# Fitting a minibinder to bacterial tRNA-specific adenosine deaminase

How does a small protein grip a surface where oily side chains lie among charged ones? On bacterial tRNA-specific adenosine deaminase, this site mixes isoleucines and aromatic rings with lysines, carboxylates and exposed backbone. A binder has to cover nonpolar surface while compensating the polar groups it takes away from water.

Target sequence: MNENEIRELDKYFMKAAIEEASDSYRTGEVPVGAVIVKNNKIISASSNSVEKDLSSVMHAEIKAIMSAQKILNSWRLSGCTLYVTLEPCLMCCGAIILSRMDKVIYAADDPKTGAVNSLYNTLSDKRLNHNPEIISGILKEESSALLKKFFQAKRNKENRN

Starting 68-residue minibinder: NEERERLLRLREAMEEARHRAIREAYQANGGDEDDNEADPRFYEFVRTATKRNRAFSDFIREKLAELD

Computed backbone of the complex, before any changes:
């Protein structure tokens, strides 16, 4: 595959992650979606469920990783790429490293909690025994617009009360 | 507590069934064979199974809340 074909595939897979984020938006969750891809097949698709599950760790990435491990019957996600609509936080970066994820692609930056390039460079620390390939910004504007819409709506509700 | 544990076990069983179904479909569709194209039909299968289990989990969550 040439670079243009790889880029179009990355956009296709990120669009699927944004579809997952859009689904969770309607249920009042921060709209973050994630898909895990192996051999150009999406094997897991998840979205944020912190509020619904009353669990601070139920991020889209964690759910997607756990499901992919069960589906592949392996704790190692070698050959897998994670597509996530928002820069992973510190917790999710740890899970990405421990799962041996080959590649991480994220859409929007998270200046408040992002641990890939915003607050830290967690995935790139060469003292660790695993570093995934990192790509940022795929469909960044589309992901950012959904997040902005969510937080605007939440701010408006809080101001009325 | 017996009903709560039963509901949680049922949710787990449905999730395990989903994972098994996707694993089997992945293996039946070539699994680890090289492919240079996306597979929208496989994604539709995964997305449909995920949405069904999400709806079931929502139902279980409602039943658990009624036990309080």

All structures and binding effects described here are computed estimates, which only experiments could confirm. The binder meets the target with two helices and their connecting loop. Each candidate is made from the best design so far and compared with it, and its substitutions carry forward only if it does better.

## I22L and E33D

What follows from two conservative substitutions, I22L in the first helix and E33D in the loop? Predicted binding is much weaker. Binder Ile22 rests against target Ile71, while binder Glu33 only grazes target Asn39. With both replaced, no reliable complex emerges, and their effects cannot be separated.

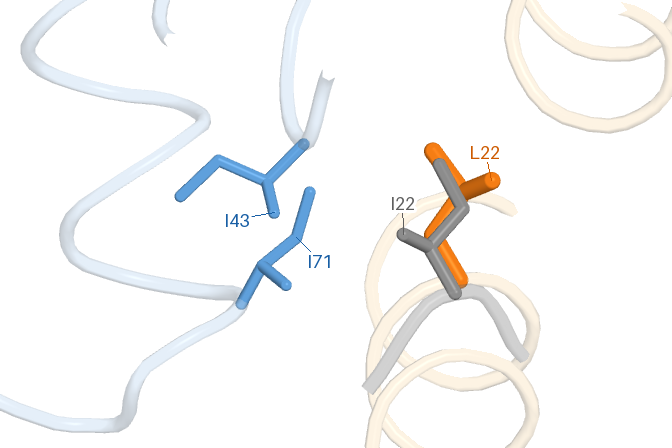
I22L beside target Ile43 and Ile71, with the old side chain in gray, the new one in orange and target residues in blue. The close-ups each come from a single predicted structure, whose polar contacts are dashed; the discussion ignores those that don't recur across predictions.

## I22M

And I22M on its own? This candidate is a far poorer predicted binder, with no dependable placement on the target. Methionine is also nonpolar, so the contact with target Ile71 may depend on isoleucine's compact, branched shape.

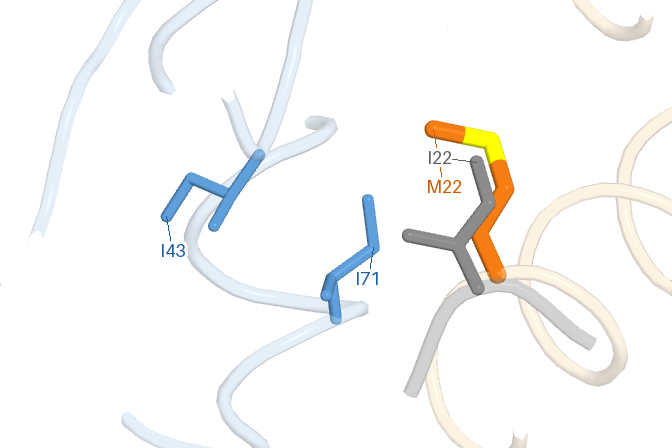
I22M with target Ile43 and Ile71.

## D32E, N36W and D58E

How do D32E and N36W in the loop combine with D58E in the second helix? The predicted effect is strongly negative. Binder Asp32 and Asp58 form salt bridges with target Lys38 and Lys52 respectively, and binder Asn36 lies against target Met1. Longer acids or the bulky tryptophan might disturb these fits, but the candidate's structure is too uncertain to tell.

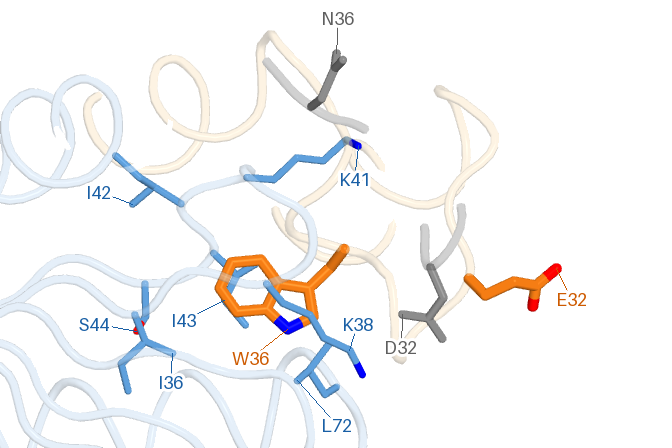
N36W and D32E overlaid on the earlier pose, near target Lys38, Lys41, Ile42 and Ile43.

## E33N and A38E

What if E33N and A38E move a negative charge along the loop? Predicted binding is weaker. Binder Glu38 keeps alanine's contacts with target Tyr12 and Phe13 and also reaches Leu9, while binder Asn33 finds no lasting partner. The loop's backbone hydrogen bonds to target Asn40 also rearrange. Placing a carboxylate on a largely nonpolar patch may cost more than the added contact returns.

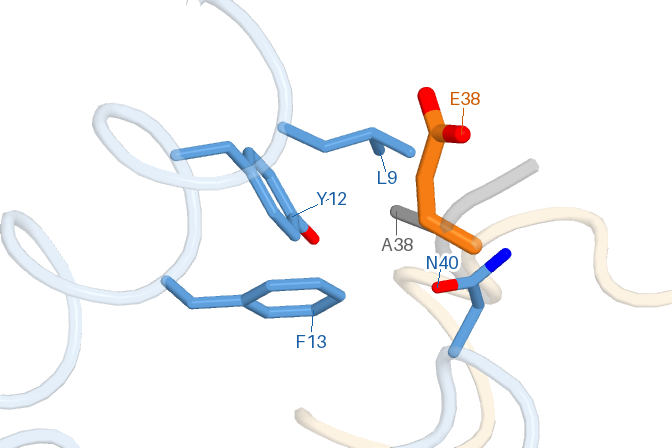
A38E among target Leu9, Tyr12, Phe13 and Asn40.

## Y26Q

What does Y26Q do in the first helix? It makes predicted binding much weaker. Binder Tyr26 hydrogen-bonds to target Asn39 and nestles against Lys41, Ile43 and Leu72. Glutamine can also form hydrogen bonds, yet it yields no convincing complex, which suggests that the ring's broad surface matters.

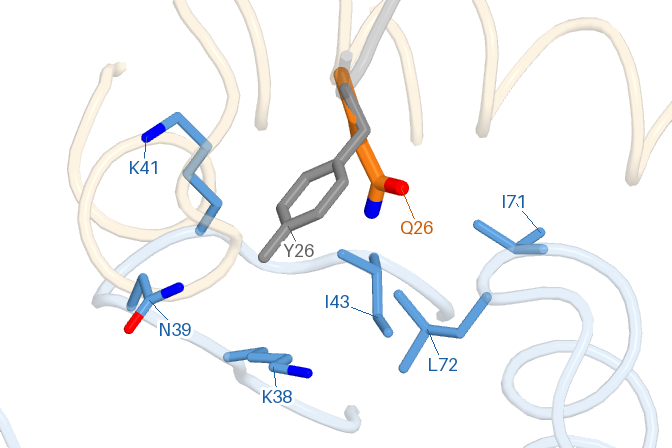
Y26Q overlaid on the earlier pose, near target Asn39, Lys41, Ile43 and Leu72.

## D35N

What happens when D35N removes a charge from the loop? The predicted effect is positive, and this becomes the best design so far. Binder Asn35 keeps the backbone hydrogen bond to target Asn40, while binder Arg54 loses a salt bridge to target Glu20. These contacts do not explain the gain.

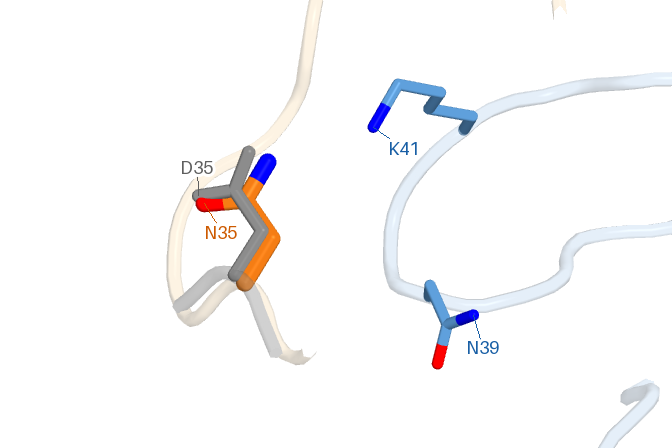
D35N beside target Asn39 and Lys41.

## R18M, I22G and E33M

How does the binder respond to R18M and I22G in the first helix, with E33M in the loop? Predicted binding is far weaker. Binder Met18 lacks arginine's hydrogen bond to target Ser67, binder Gly22 hardly reaches target Ile71, and binder Met33 only skims the surface. Glycine removes packing and tends to loosen helices, making it a plausible but unproven cause.

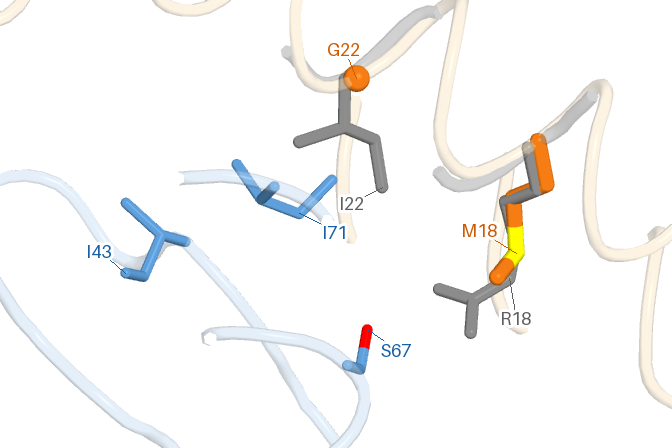
I22G and R18M with target Ile43, Ser67 and Ile71.

## E37D, P40L and R47A

What about E37D in the loop, with P40L and R47A in the second helix? The result is a much poorer predicted binder that cannot be reliably positioned. Binder Glu37 and Pro40 make only glancing contacts, whereas binder Arg47 pairs with target Glu20 and Asp23. Losing that charge could matter, as could losing proline's constraint near the start of the helix.

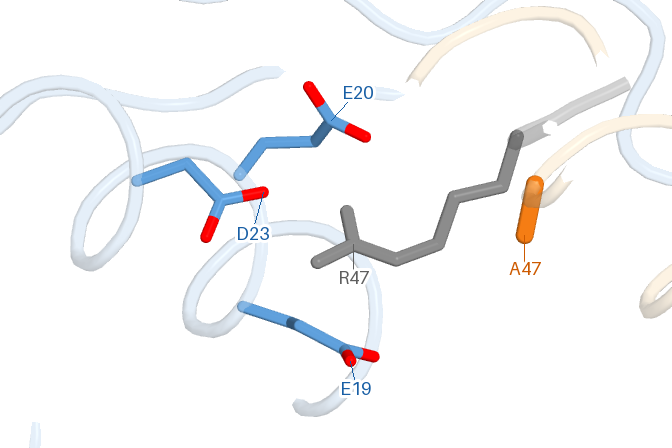
R47A facing target Glu19, Glu20 and Asp23.

## N36L and Y43D

Where do N36L in the loop and Y43D in the second helix lead? Predicted binding is stronger, and both carry forward. Binder Tyr43 lies against target Ala16 and Ile42 and hydrogen-bonds to Glu20. The shorter Asp43 touches target Tyr12 and Ile42, hydrogen-bonding to the former and to the backbone of the latter. Binder Leu36 only brushes target Met1, Leu9 and Asn40.

Nearby, binder Val46 and Arg47 settle against target Ile42 and Ala16 respectively, while binder Ala38 and Phe42 lose some packing. The smaller residue at 43 may let the helix reseat, although neither substitution is tested alone.

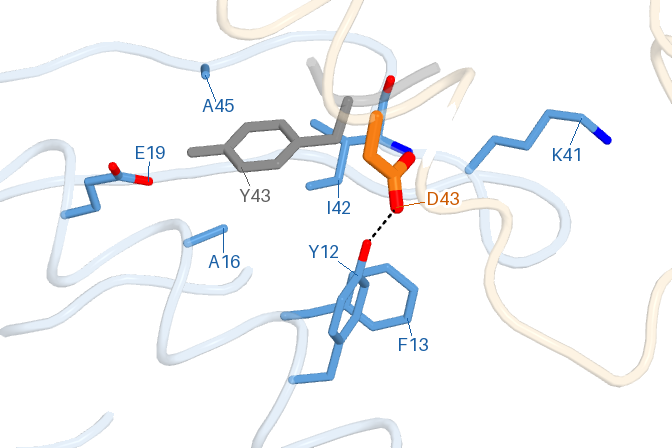
Y43D among target Tyr12, Ala16, Glu19 and Ile42.

## Y26W and E33S

What comes of Y26W in the first helix and E33S in the loop? Predicted binding is essentially unchanged, so neither is kept. Like tyrosine, binder Trp26 covers target Lys38, Lys41, Ile43 and Leu72, but it lacks the hydrogen bond to Asn39. Binder Ser33 gains a backbone bond to that residue, perhaps offsetting the loss.

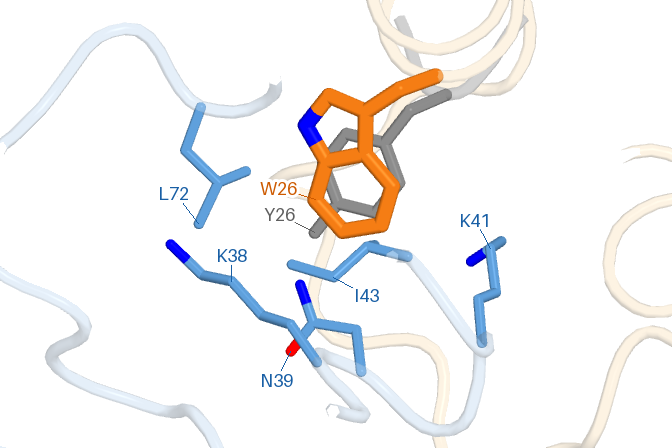
Y26W against target Lys38, Asn39, Lys41, Ile43 and Leu72.

## H19S, D43A and K51R

How does H19S in the first helix fare with D43A and K51R in the second? The predicted effect is sharply negative, with no trustworthy bound arrangement. Binder His19 hydrogen-bonds to target Ser67 and touches Lys70 and Ile71, a span serine is unlikely to cover. Alanine at binder position 43 has no polar side chain to offer target Tyr12. Either loss seems a likelier cause than changing the peripheral binder Lys51.

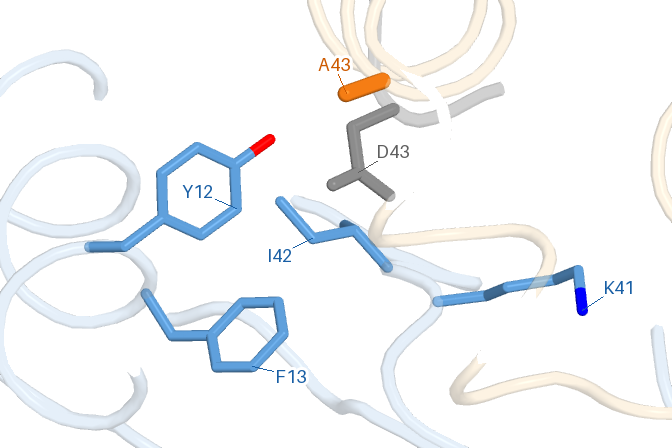
D43A overlaid on the earlier pose, near target Tyr12, Phe13, Lys41 and Ile42.

## D39P

What does D39P bring to the loop? Predicted binding becomes much weaker. Both residues lie against target Lys41, so the contacts offer no explanation. Proline removes a negative charge beside that lysine and restricts the backbone, either of which might be costly.

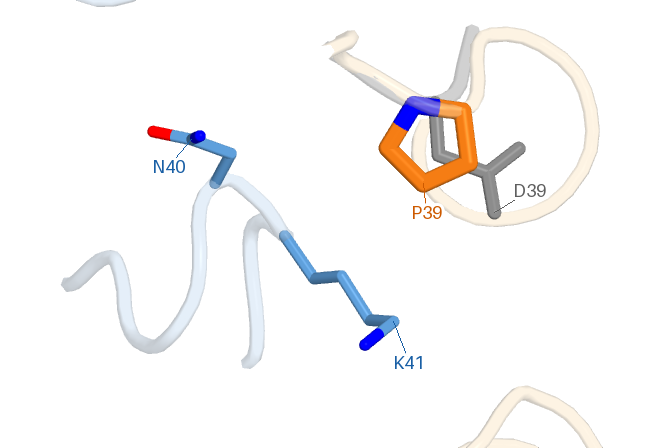
D39P beside target Asn40 and Lys41.

## L36A

And if L36A shortens a loop side chain? The predicted effect is neutral, and leucine stays. Binder Leu36 only grazes target Met1, Leu9 and Asn40, and alanine retains just the last of these. Leucine's bulk thus seems dispensable, which indirectly points to Y43D as the source of the earlier gain.

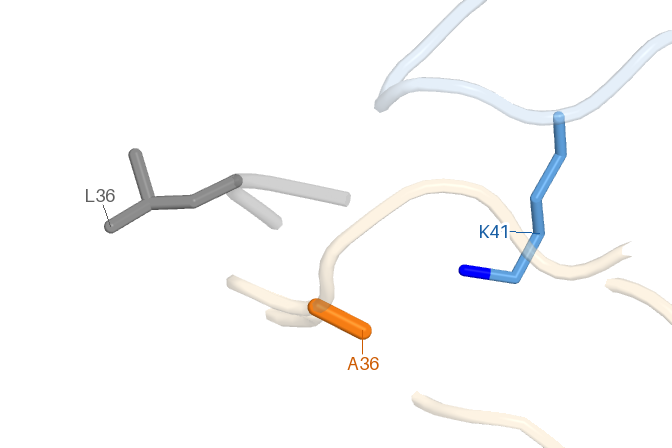
L36A near target Lys41, with the old binder overlaid on the new pose.

## R18Y, Y26W and K51R

What happens when R18Y and Y26W in the first helix join K51R in the second? This candidate is a better predicted binder, and all three carry forward. Binder Trp26 trades tyrosine's hydrogen bond to target Asn39 for packing against it. Binder Gly30 gains a backbone bond to the same asparagine, while binder Asp32 releases it and target Lys38. Binder positions 18 and 51 remain marginal contacts. Since Y26W brings no gain alongside E33S, the credit belongs to this combination.

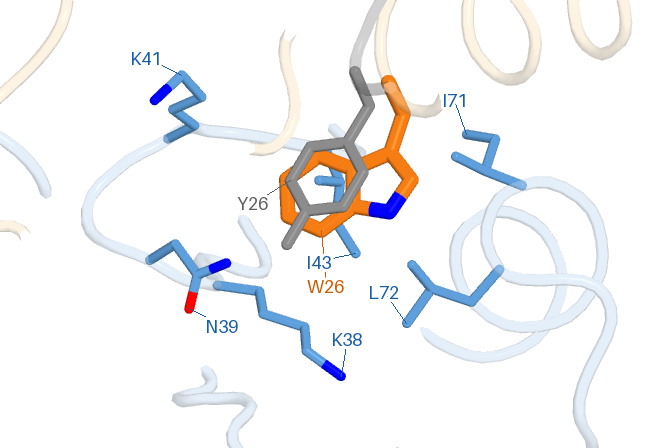
Y26W with target Lys38, Asn39, Lys41, Ile43, Ile71 and Leu72.

## R23L, W26Y and R54K

What results from R23L and W26Y in the first helix, plus R54K in the second? Predicted binding is far weaker, and the complex is poorly defined. Binder Arg23 hydrogen-bonds to the backbone of target Lys70, which a leucine side chain cannot do. Binder Arg54 here bridges target Glu20 and Asp23, which lysine may do less well. Tyrosine serves at position 26 in earlier designs, so suspicion falls more on the arginine replacements.

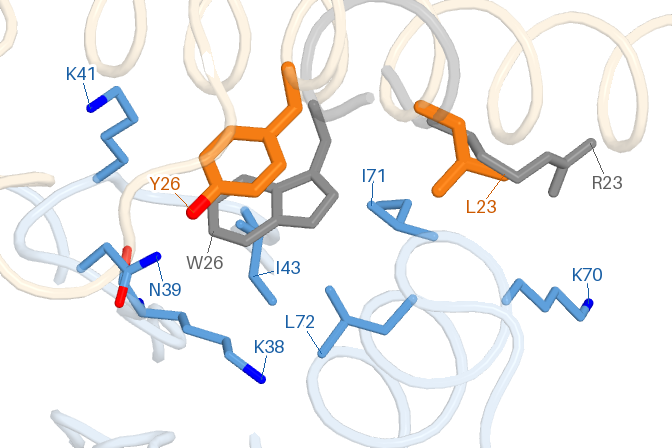
W26Y and R23L overlaid on the earlier pose, near target Asn39, Lys70, Ile71 and Leu72.

## I22M and T50F

How does I22M behave alongside T50F in the second helix? The predicted effect is negative. Binder Met22 still meets target Ile71, and binder Phe50 extends threonine's contact with target Ala45 to Glu20 and Ser46. However, binder Arg54 cedes target Glu20 to binder Arg51 and sits near the like-charged target Lys52. The setback is smaller than with I22M alone, but the parent design differs, so T50F cannot be credited.

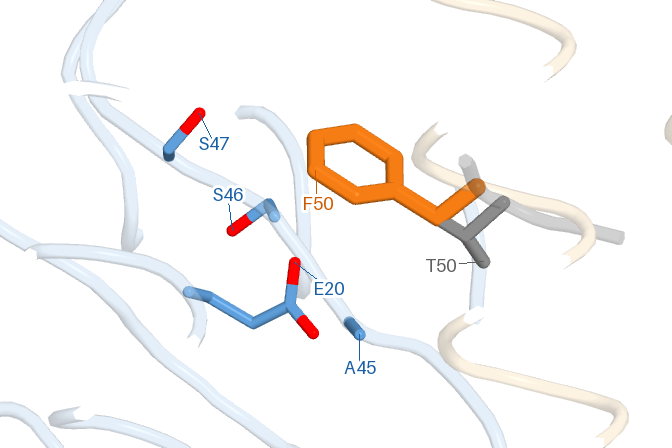
T50F beside target Glu20, Ala45, Ser46 and Ser47.

## I22F, G30P and R51M

What do I22F in the first helix, G30P in the loop and R51M in the second helix produce? They give a much poorer predicted binder. Binder Phe22 still touches target Ile71, binder Pro30 keeps the backbone bond to target Asn39, and binder Met51 loses only a faint contact with target Asp23. The contacts leave the drop unexplained, though a shape mismatch at 22 would fit the other candidates.

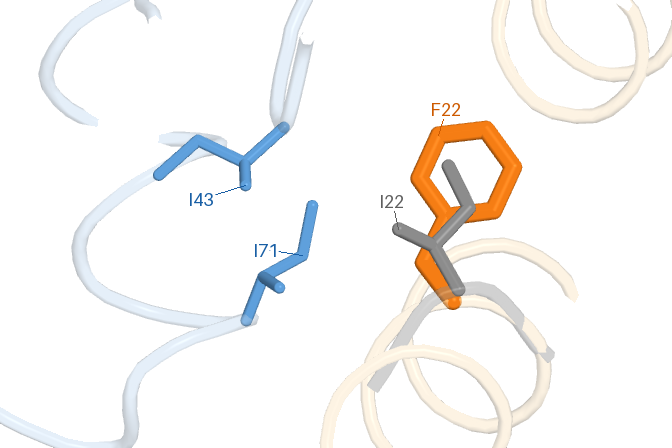
I22F with target Ile43 and Ile71.

## What this target wants from a binder

The best design overall carries R18Y, Y26W, D35N, N36L, Y43D and K51R. Its predicted binding is much stronger than that of the starting design, and its interface is modelled with confidence.

Final sequence: NEERERLLRLREAMEEAYHRAIREAWQANGGDEDNLEADPRFDEFVRTATRRNRAFSDFIREKLAELD

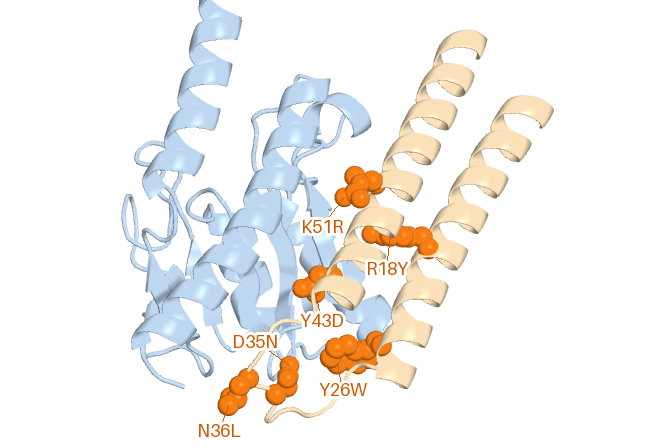
The final complex, with the target in pale blue, the binder in pale orange and side chains that differ from the start as orange spheres.

On the binder's first helix, the predictions favor His19, Ile22 and Arg23 gathered around target Ile71, and an aromatic ring at 26 over target Lys41, Ile43 and Leu72. Every candidate that replaces Ile22 does worse, although only methionine is tested alone. In the loop, they favor neutral Asn35, Asp39 beside target Lys41, and backbone hydrogen bonds to target Asn39 and Asn40.

On the second helix, the favored design places a short, polar Asp43 by target Tyr12 and Ile42, with compact side chains at 46 and 50. Complementary charges follow: binder Arg54 meets target Glu20 and Asp23, binder Asp58 meets target Lys52, and binder Arg61 meets target Asp53.

The predictions argue against reshaping binder position 22, removing the ring at 26 or putting proline at 39. More tentatively, they discourage a carboxylate at 38 and the loss of the polar partners at 19, 23, 43 and 54.